Designing a minibinder against glycine cleavage system H protein

The binder covers a patch of glycine cleavage system H protein where strands and loops expose valines, a tyrosine and backbone groups, bordered by acidic side chains. The structures and binding outcomes described here all come from computation, not measurement.

Target sequence: MSDIPGDLKFLKSHEWVRIEDNNRAIVGISDHAQNLLGDLVYVELPNIGDHLDAGTTAAVIESVKAASDIYSPVTGKVIEVNTTLSDKPETINEDPYGEGWIMVIEMQAPEEISDLLSPDDYTKVLESDEH

Starting binder sequence: SLADLPVLSAEELDAMLEDVREHSREIQALFKKNPSPEFKEALLRPWRAQLQSLRNHIIVPEAQ

In silico complex, binder last:
């Protein structure tokens, strides 16, 4: 059974966020999102040091079906990117919640976390989209 | 028109996918050596045409 990880927050656009110590926010896309996109072929990562505003495009992914923007869930600075995705974008298909992470943001406005969906609320989004 | 597209086998689609991915890896390696936006766009243009060709075969229904 594929469960929604309980330690994450979500956007309606299907990004997940793992909030960690030191205002670190790890960002990826959900298992649902990678299923919708299909086989990934290219990831355009942000640059380390880039400033992102919450809700703006941070990365672009391309699949056999479409190109999609990846929105930053929080305002902050990019401090890490998963360079493995430049060589093997399908890592997101294989392990979306683990090795398929995309970027790490150092949050400048941690209060924005209250705007993100809980796992239960994200599950409701998925259920309403299915029927 | 969608009616005129050839039907490709699963093996042929997998081969096209691998070609697109291999081409993407080559472009990414070149970007690391020469990170110019104009150079990046010039390399991506033929790759996007290749990707669009693959997408056209996938959009055609085969299991309908």
């Amino acid at each position: 059974m594929s469960d929604i990880p309980g330690d994450l927050k979500f956007l309606k656009s299907h990004e997940w966020v793992r909030i960690e110590d030191n205002n670190r926010a790890i960002v990826g896309i959900s298992d649902h999102a990678q299923n919708l996109l299909g086989d990934l072929v290219y990831v355009e990562l942000p640059n380390i040091g880039d400033h992102l505003d919450a809700g703006t495009t941070a990365a672009v992914i391309e699949s056999v079906k479409a190109a999609s923007d990846i929105y930053s869930p929080v305002t902050g600075k990019v401090i890490e990117v998963n360079t493995t995705l430049s060589d093997k974008p399908e890592t997101i298909n294989e392990d979306p919640y683990g090795e398929g992470w995309i970027m790490v943001i150092e949050m400048q406005a941690p209060e924005e976390i209250s705007d993100l969906l809980s796992p239960d609320d994200y599950t409701k989004v998925l259920e309403s989209d299915e029927h | 028109s969608l009616a005129d597209l050839p039907v490709l086998s699963a093996e042929e689609l997998d081969a096209m996918l691998e070609d697109v991915r291999e081409h993407s890896r080559e472009i990414q390696a070149l970007f690391k050596k020469n990170p110019s936006p104009e150079f990046k766009e010039a390399l991506l243009r033929p790759w996007r045409a290749q990707l669009q060709s693959l997408r056209n075969h996938i959009i055609v229904p085969e299991a309908q």

The 64-residue binder meets this surface with two helices. Each variant makes one or more replacements in the template, meaning the best binder so far, and is compared with it.

1. Q: Should I expect Arg55→Ile to boost binding? A: No, expect a decline. On the binder's second helix, Arg55 forms a salt bridge with target Glu62, hydrogen-bonds to the backbone of Ser63 and Ala66, and rests against Val64 and Ala66. Isoleucine cannot supply those polar interactions, which may be why the variant has no reliable placement on the target.

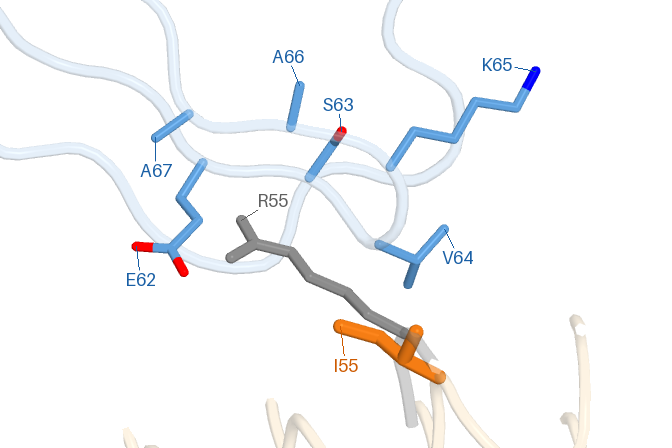
Arg55→Ile, with the old side chain gray, the new one orange and target residues Glu62 through Ala67 blue. These views use one predicted model apiece and draw its polar contacts as dashes; some don't hold up in repeat predictions, and the text doesn't count them.

2. Q: Give me a call on Arg21→Tyr: keep, cut, or indifferent? A: Cut; predicted binding worsens sharply. Arg21, on the binder's first helix, pairs with target Glu90, hydrogen-bonds to the Leu40 backbone and lies against Val41. The variant's position is uncertain, but a rigid, neutral ring probably cannot fill these roles.

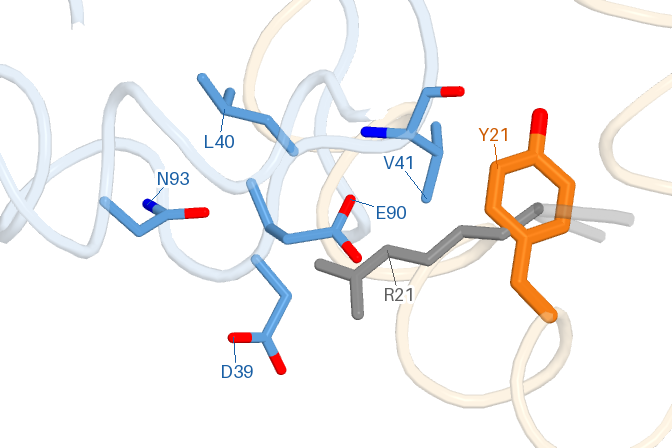
Arg21→Tyr, overlaid on the template's pose, near target Leu40, Val41 and Glu90.

3. Q: What is the expected binding outcome of Arg25→Tyr/Ile58→Val? A: Probably diminished binding. In the template, binder Arg25 touches target Asp87, and binder Ile58 touches target Val64. Removing a positive charge beside an aspartate could hurt, but the variant has no dependable bound structure, and this pair alone cannot show which replacement is responsible.

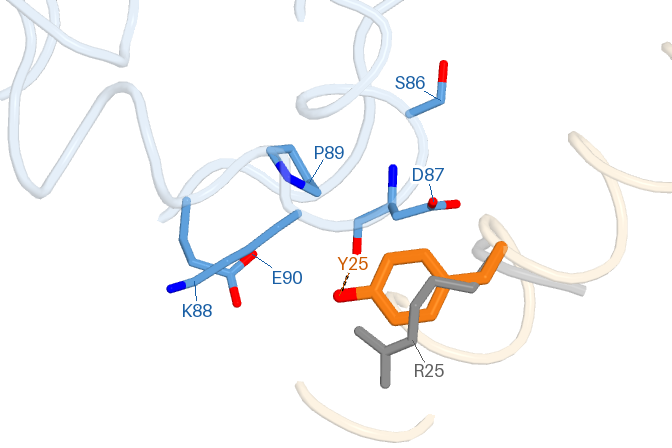
Arg25→Tyr beside target Ser86, Asp87 and Glu90.

4. Q: In short, what is the expected effect of Arg21→Gln/Lys40→Leu? A: It is expected to diminish binding greatly. Binder Arg21 and Lys40 form salt bridges with target Glu90 and Glu44, respectively, and both replacements are neutral. No clear binding arrangement emerges. Weaker attraction to the acidic surface is a plausible cause, though the share of each replacement is unknown.

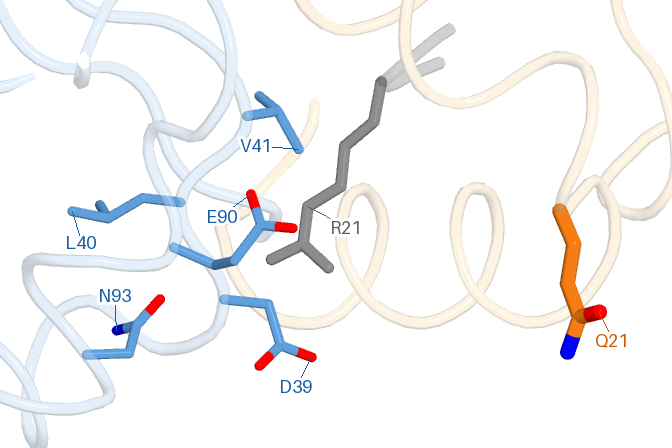
Arg21→Gln, superimposed on the template's pose, near target Leu40, Val41 and Glu90.

5. Q: If I drop Ser24→Asp, am I missing a better binder? A: No, drop it; modelled binding declines steeply. Binder Ser24, on the first helix, hydrogen-bonds to the backbone of target Val41. Aspartate is larger, lacks serine's hydroxyl donor and brings negative charge toward an acidic target. Any of these could explain why the variant cannot be placed reliably.

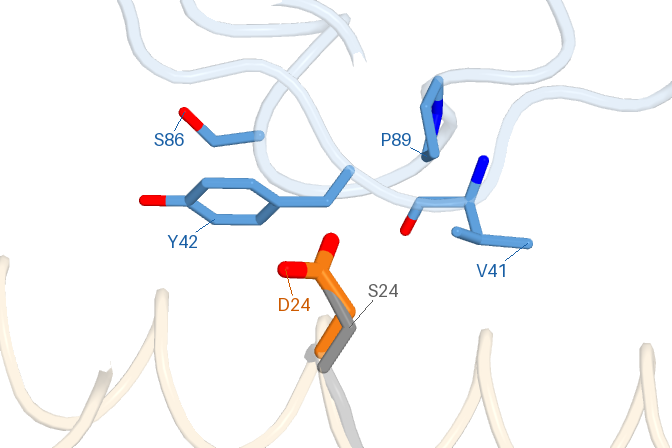
Ser24→Asp beside target Val41, Tyr42, Ser86 and Pro89.

6. Q: Should I expect Gln28→Trp to boost binding? A: No, expect a large decline. A helical turn further on, binder Gln28 fits against target Tyr42 and Ser86 and hydrogen-bonds to the Val43 backbone. The new contacts are unresolved, but tryptophan is probably too bulky here and unable to reproduce the amide's bond.

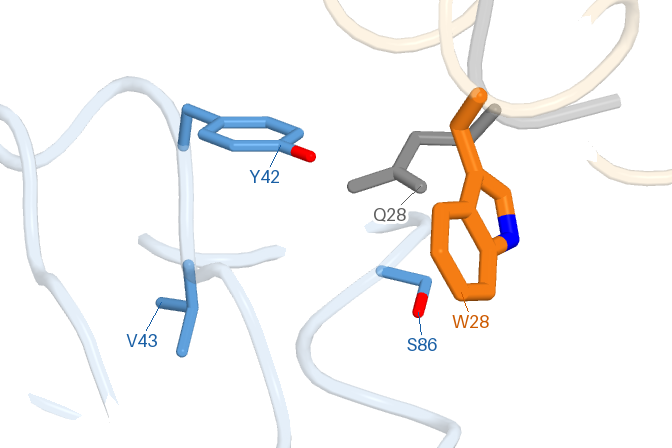
Gln28→Trp beside target Tyr42, Val43 and Ser86.

7. Q: Keep, cut, or indifferent on Ile58→Val alone? A: Keep; predicted binding improves, and this becomes the template. Valine, late in the second helix, still touches target Val64, and binder Leu54 now joins it there. The smaller side chain may let the helix settle more snugly. The result also points to Arg25→Tyr as the likely liability in variant 3.

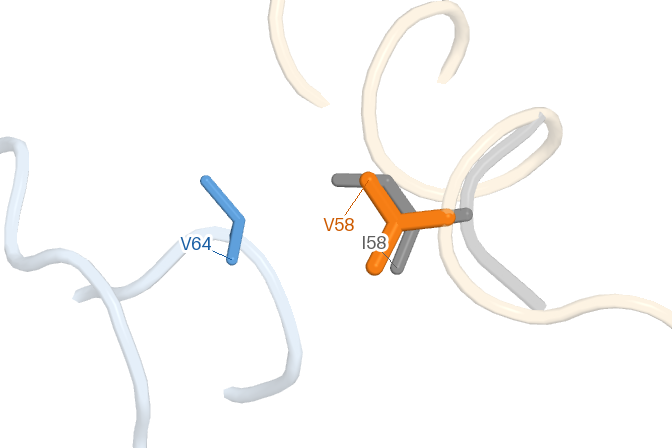
Ile58→Val beside target Val64.

8. Q: What is the expected binding outcome of Arg25→Phe/Arg55→Pro? A: Probably much diminished binding. The binder gives up the arginine beside target Asp87 and the one holding target Glu62 and the adjoining loop. Proline may also disrupt the second helix. The variant has no convincing docked position, and these effects cannot be separated.

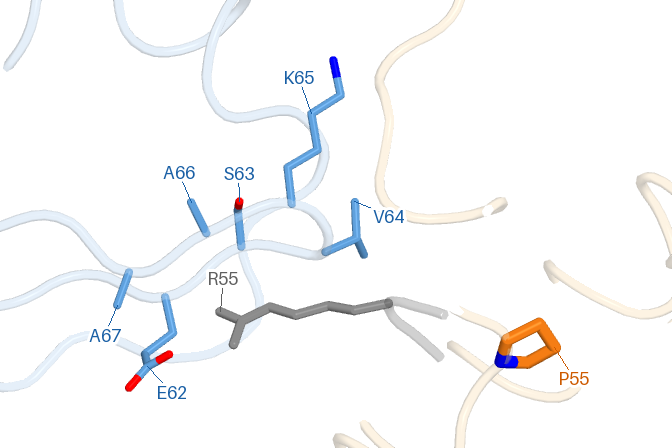
Arg55→Pro, overlaid on the template's pose, near target Glu62 through Ala67.

9. Q: Briefly, what is the expected effect of Arg48→Gln/Arg55→Glu? A: It is expected to diminish binding severely. Both binder arginines form salt bridges with target Glu62. One becomes neutral and the other negative, so attraction plausibly turns to repulsion, although the variant's own contacts remain uncertain.

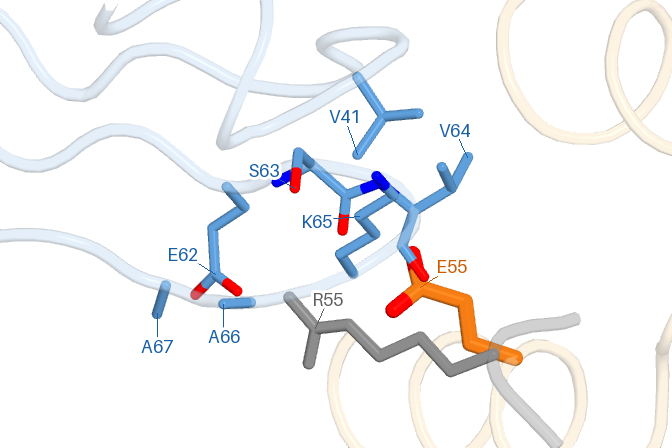
Arg55→Glu, superimposed on the template's pose, near target Val41, Glu62, Ser63 and Ala66.

10. Q: Would dropping Leu54→Gln mean missing a better binder? A: No, drop it; computed binding falls sharply. Binder Leu54 leans on target Val64, whereas polar glutamine finds no lasting partner. Elsewhere, binder Gln28, Lys40 and Leu51 lose their links to target Val43, Glu44 and Val41, respectively. Binder Arg48 gains a salt bridge to target Glu44, and binder Val60 reaches target Val64 and Lys65, but this rearrangement apparently does not compensate.

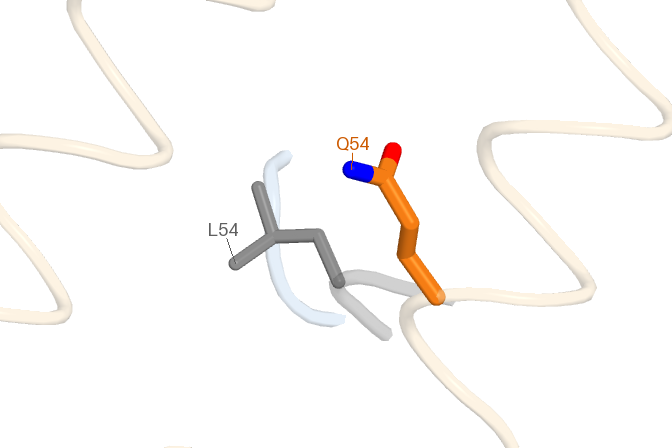
Leu54→Gln, with the earlier binder overlaid on the new pose.

11. Q: Should I expect Pro61→Tyr to boost binding? A: Yes, a large boost is predicted, and this variant becomes the template. The contacts do not explain it. Neither residue touches the target consistently, and binder Lys40, Val58 and Ile59 lose contact with target Glu44, Val64 and Lys65, respectively. One possibility is that removing proline steadies the end of the second helix.

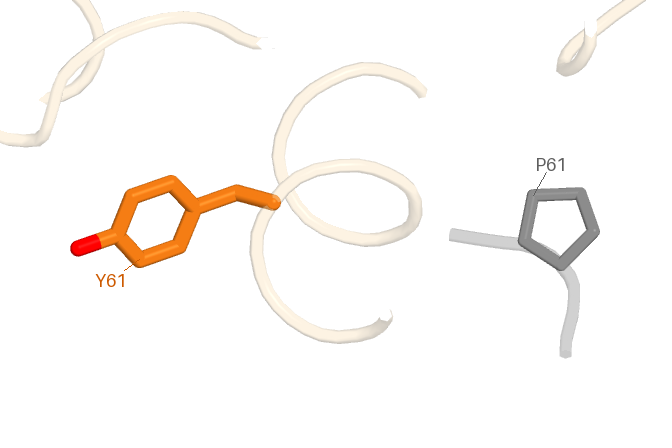
Pro61→Tyr, with the earlier binder superimposed on the new pose.

12. Q: Give me a call on Leu51→Arg: keep, cut, or indifferent? A: Cut; modelled binding worsens greatly. Binder Leu51 sits against target Val41 and Glu62. Arginine retains the Val41 contact and forms a salt bridge with Glu62, but binder Arg55 loses its own bridge there, along with its hydrogen bonds to target Ser63 and Ala66. The newcomer seems to displace a better-connected neighbour.

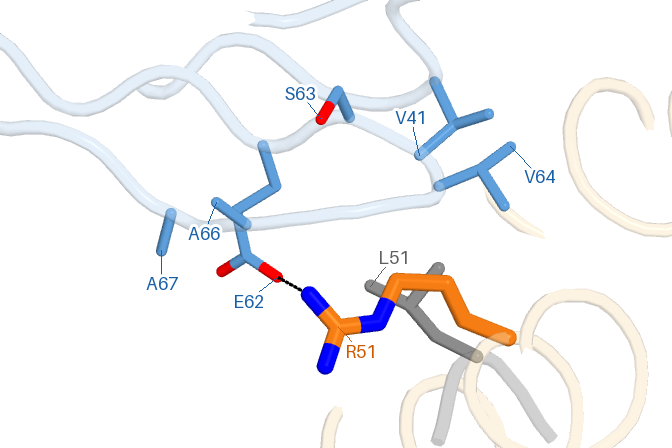
Leu51→Arg beside target Val41, Glu62, Ser63 and Ala66.

13. Q: What is the expected binding outcome of Arg21→Leu/Trp47→Met? A: Probably far weaker binding. Binder Arg21 engages target Leu40, Val41 and Glu90, while binder Trp47, on the second helix, covers target Val41, Tyr42 and Glu62. Neither new side chain stays in contact with the target, so either loss, or both, could be responsible.

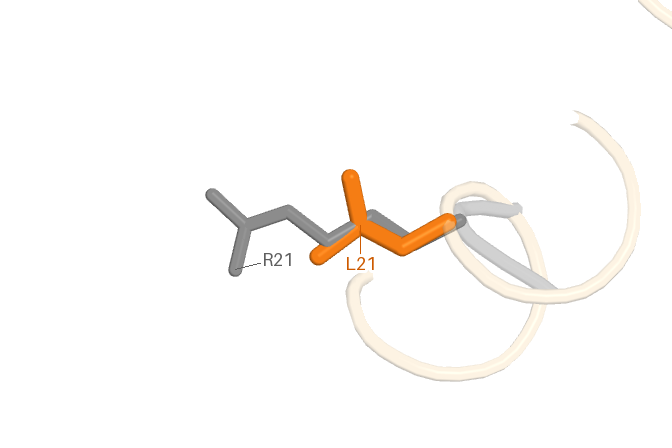
Arg21→Leu, with the earlier binder overlaid on the new pose.

14. Q: What is the expected effect of Arg21→Lys? A: It is expected to diminish binding greatly. Lysine still touches target Val41 but loses the Glu90 salt bridge and the Leu40 backbone bond. Binder Leu54 also leaves target Val64. Positive charge alone appears insufficient: the site probably needs arginine's reach and its broad, hydrogen-bonding guanidinium group.

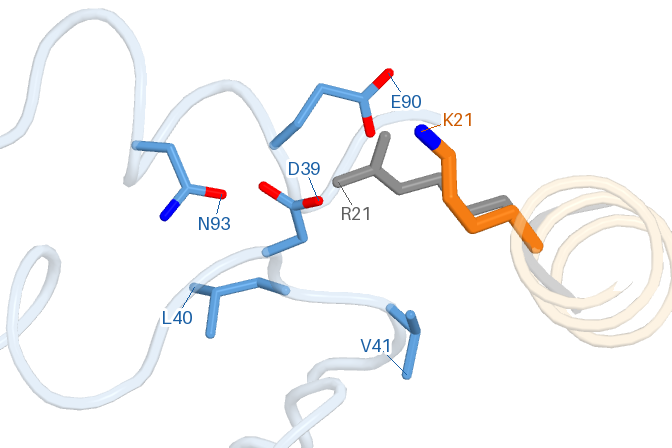
Arg21→Lys beside target Leu40, Val41 and Glu90.

15. Q: If I drop Phe31→Leu/Trp47→Phe, am I missing a better binder? A: Yes, keep it; it is predicted to bind better and becomes the template. Binder position 31 only grazes target Tyr42, before and after. Binder Phe47 stays against Tyr42 but gives up target Val41 and Glu62, while binder Lys40 regains its salt bridge with target Glu44. A smaller aromatic ring seems sufficient, though neither replacement can be credited alone.

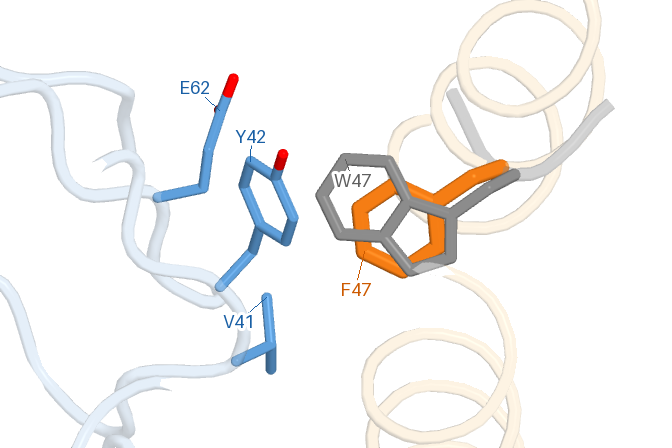
Trp47→Phe beside target Val41, Tyr42 and Glu62.

16. Q: Should I expect Leu54→Met to boost binding? A: No, expect essentially no change, so the template retains leucine. Methionine rests on target Val64 as leucine does. Set beside the glutamine variant, this suggests that hydrophobic character matters more here than exact shape.

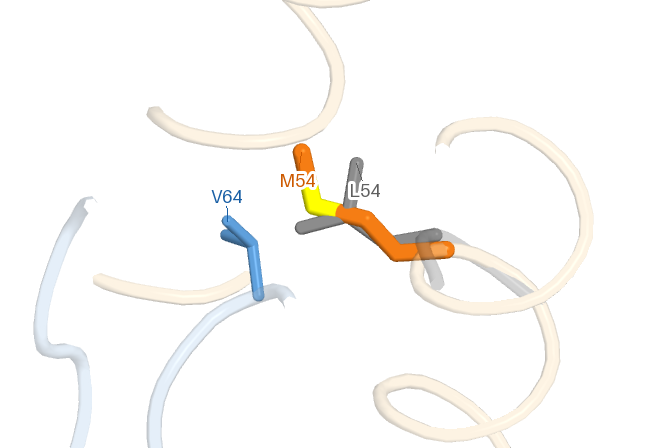
Leu54→Met beside target Val64.

The best design overall carries Phe31→Leu/Trp47→Phe/Ile58→Val/Pro61→Tyr. It is predicted to bind far better than the starting binder, and its interface is modelled with confidence.

Final binder sequence: SLADLPVLSAEELDAMLEDVREHSREIQALLKKNPSPEFKEALLRPFRAQLQSLRNHVIVYEAQ

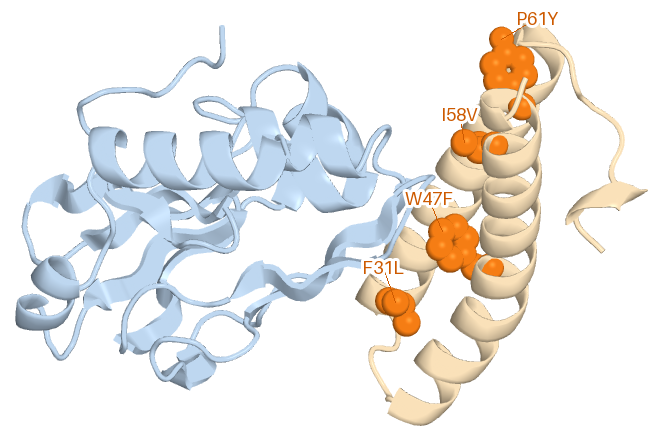
The final complex, with the target pale blue, the binder pale orange and the side chains that differ from the start as orange spheres.

The predictions favor a binder that combines salt bridges with hydrogen bonds to this target's exposed backbone. Binder Arg21 does both at target Glu90 and Leu40, as does binder Arg55 at target Glu62, Ser63 and Ala66. The binder's small Ser24 and amide-bearing Gln28 bond to the target strand at Val41 and Val43, and its Arg25 appears worth keeping beside target Asp87. Binder Lys40 pairs with target Glu44, though not in every improved design, and the binder's own Glu62 pairs with target Lys65.

Around these polar contacts, the predictions favor moderately sized hydrophobic side chains on the binder: Val20 and Leu51 against target Val41, Leu44 and Phe47 against target Tyr42, and leucine or methionine at 54 against target Val64. They also prefer valine to isoleucine at binder position 58 and tyrosine to proline at 61. They disfavor replacing Arg21 or Arg55, even with lysine at 21, and placing an acid at 24, a bulky ring at 28, a polar amide at 54 or a competing arginine at 51.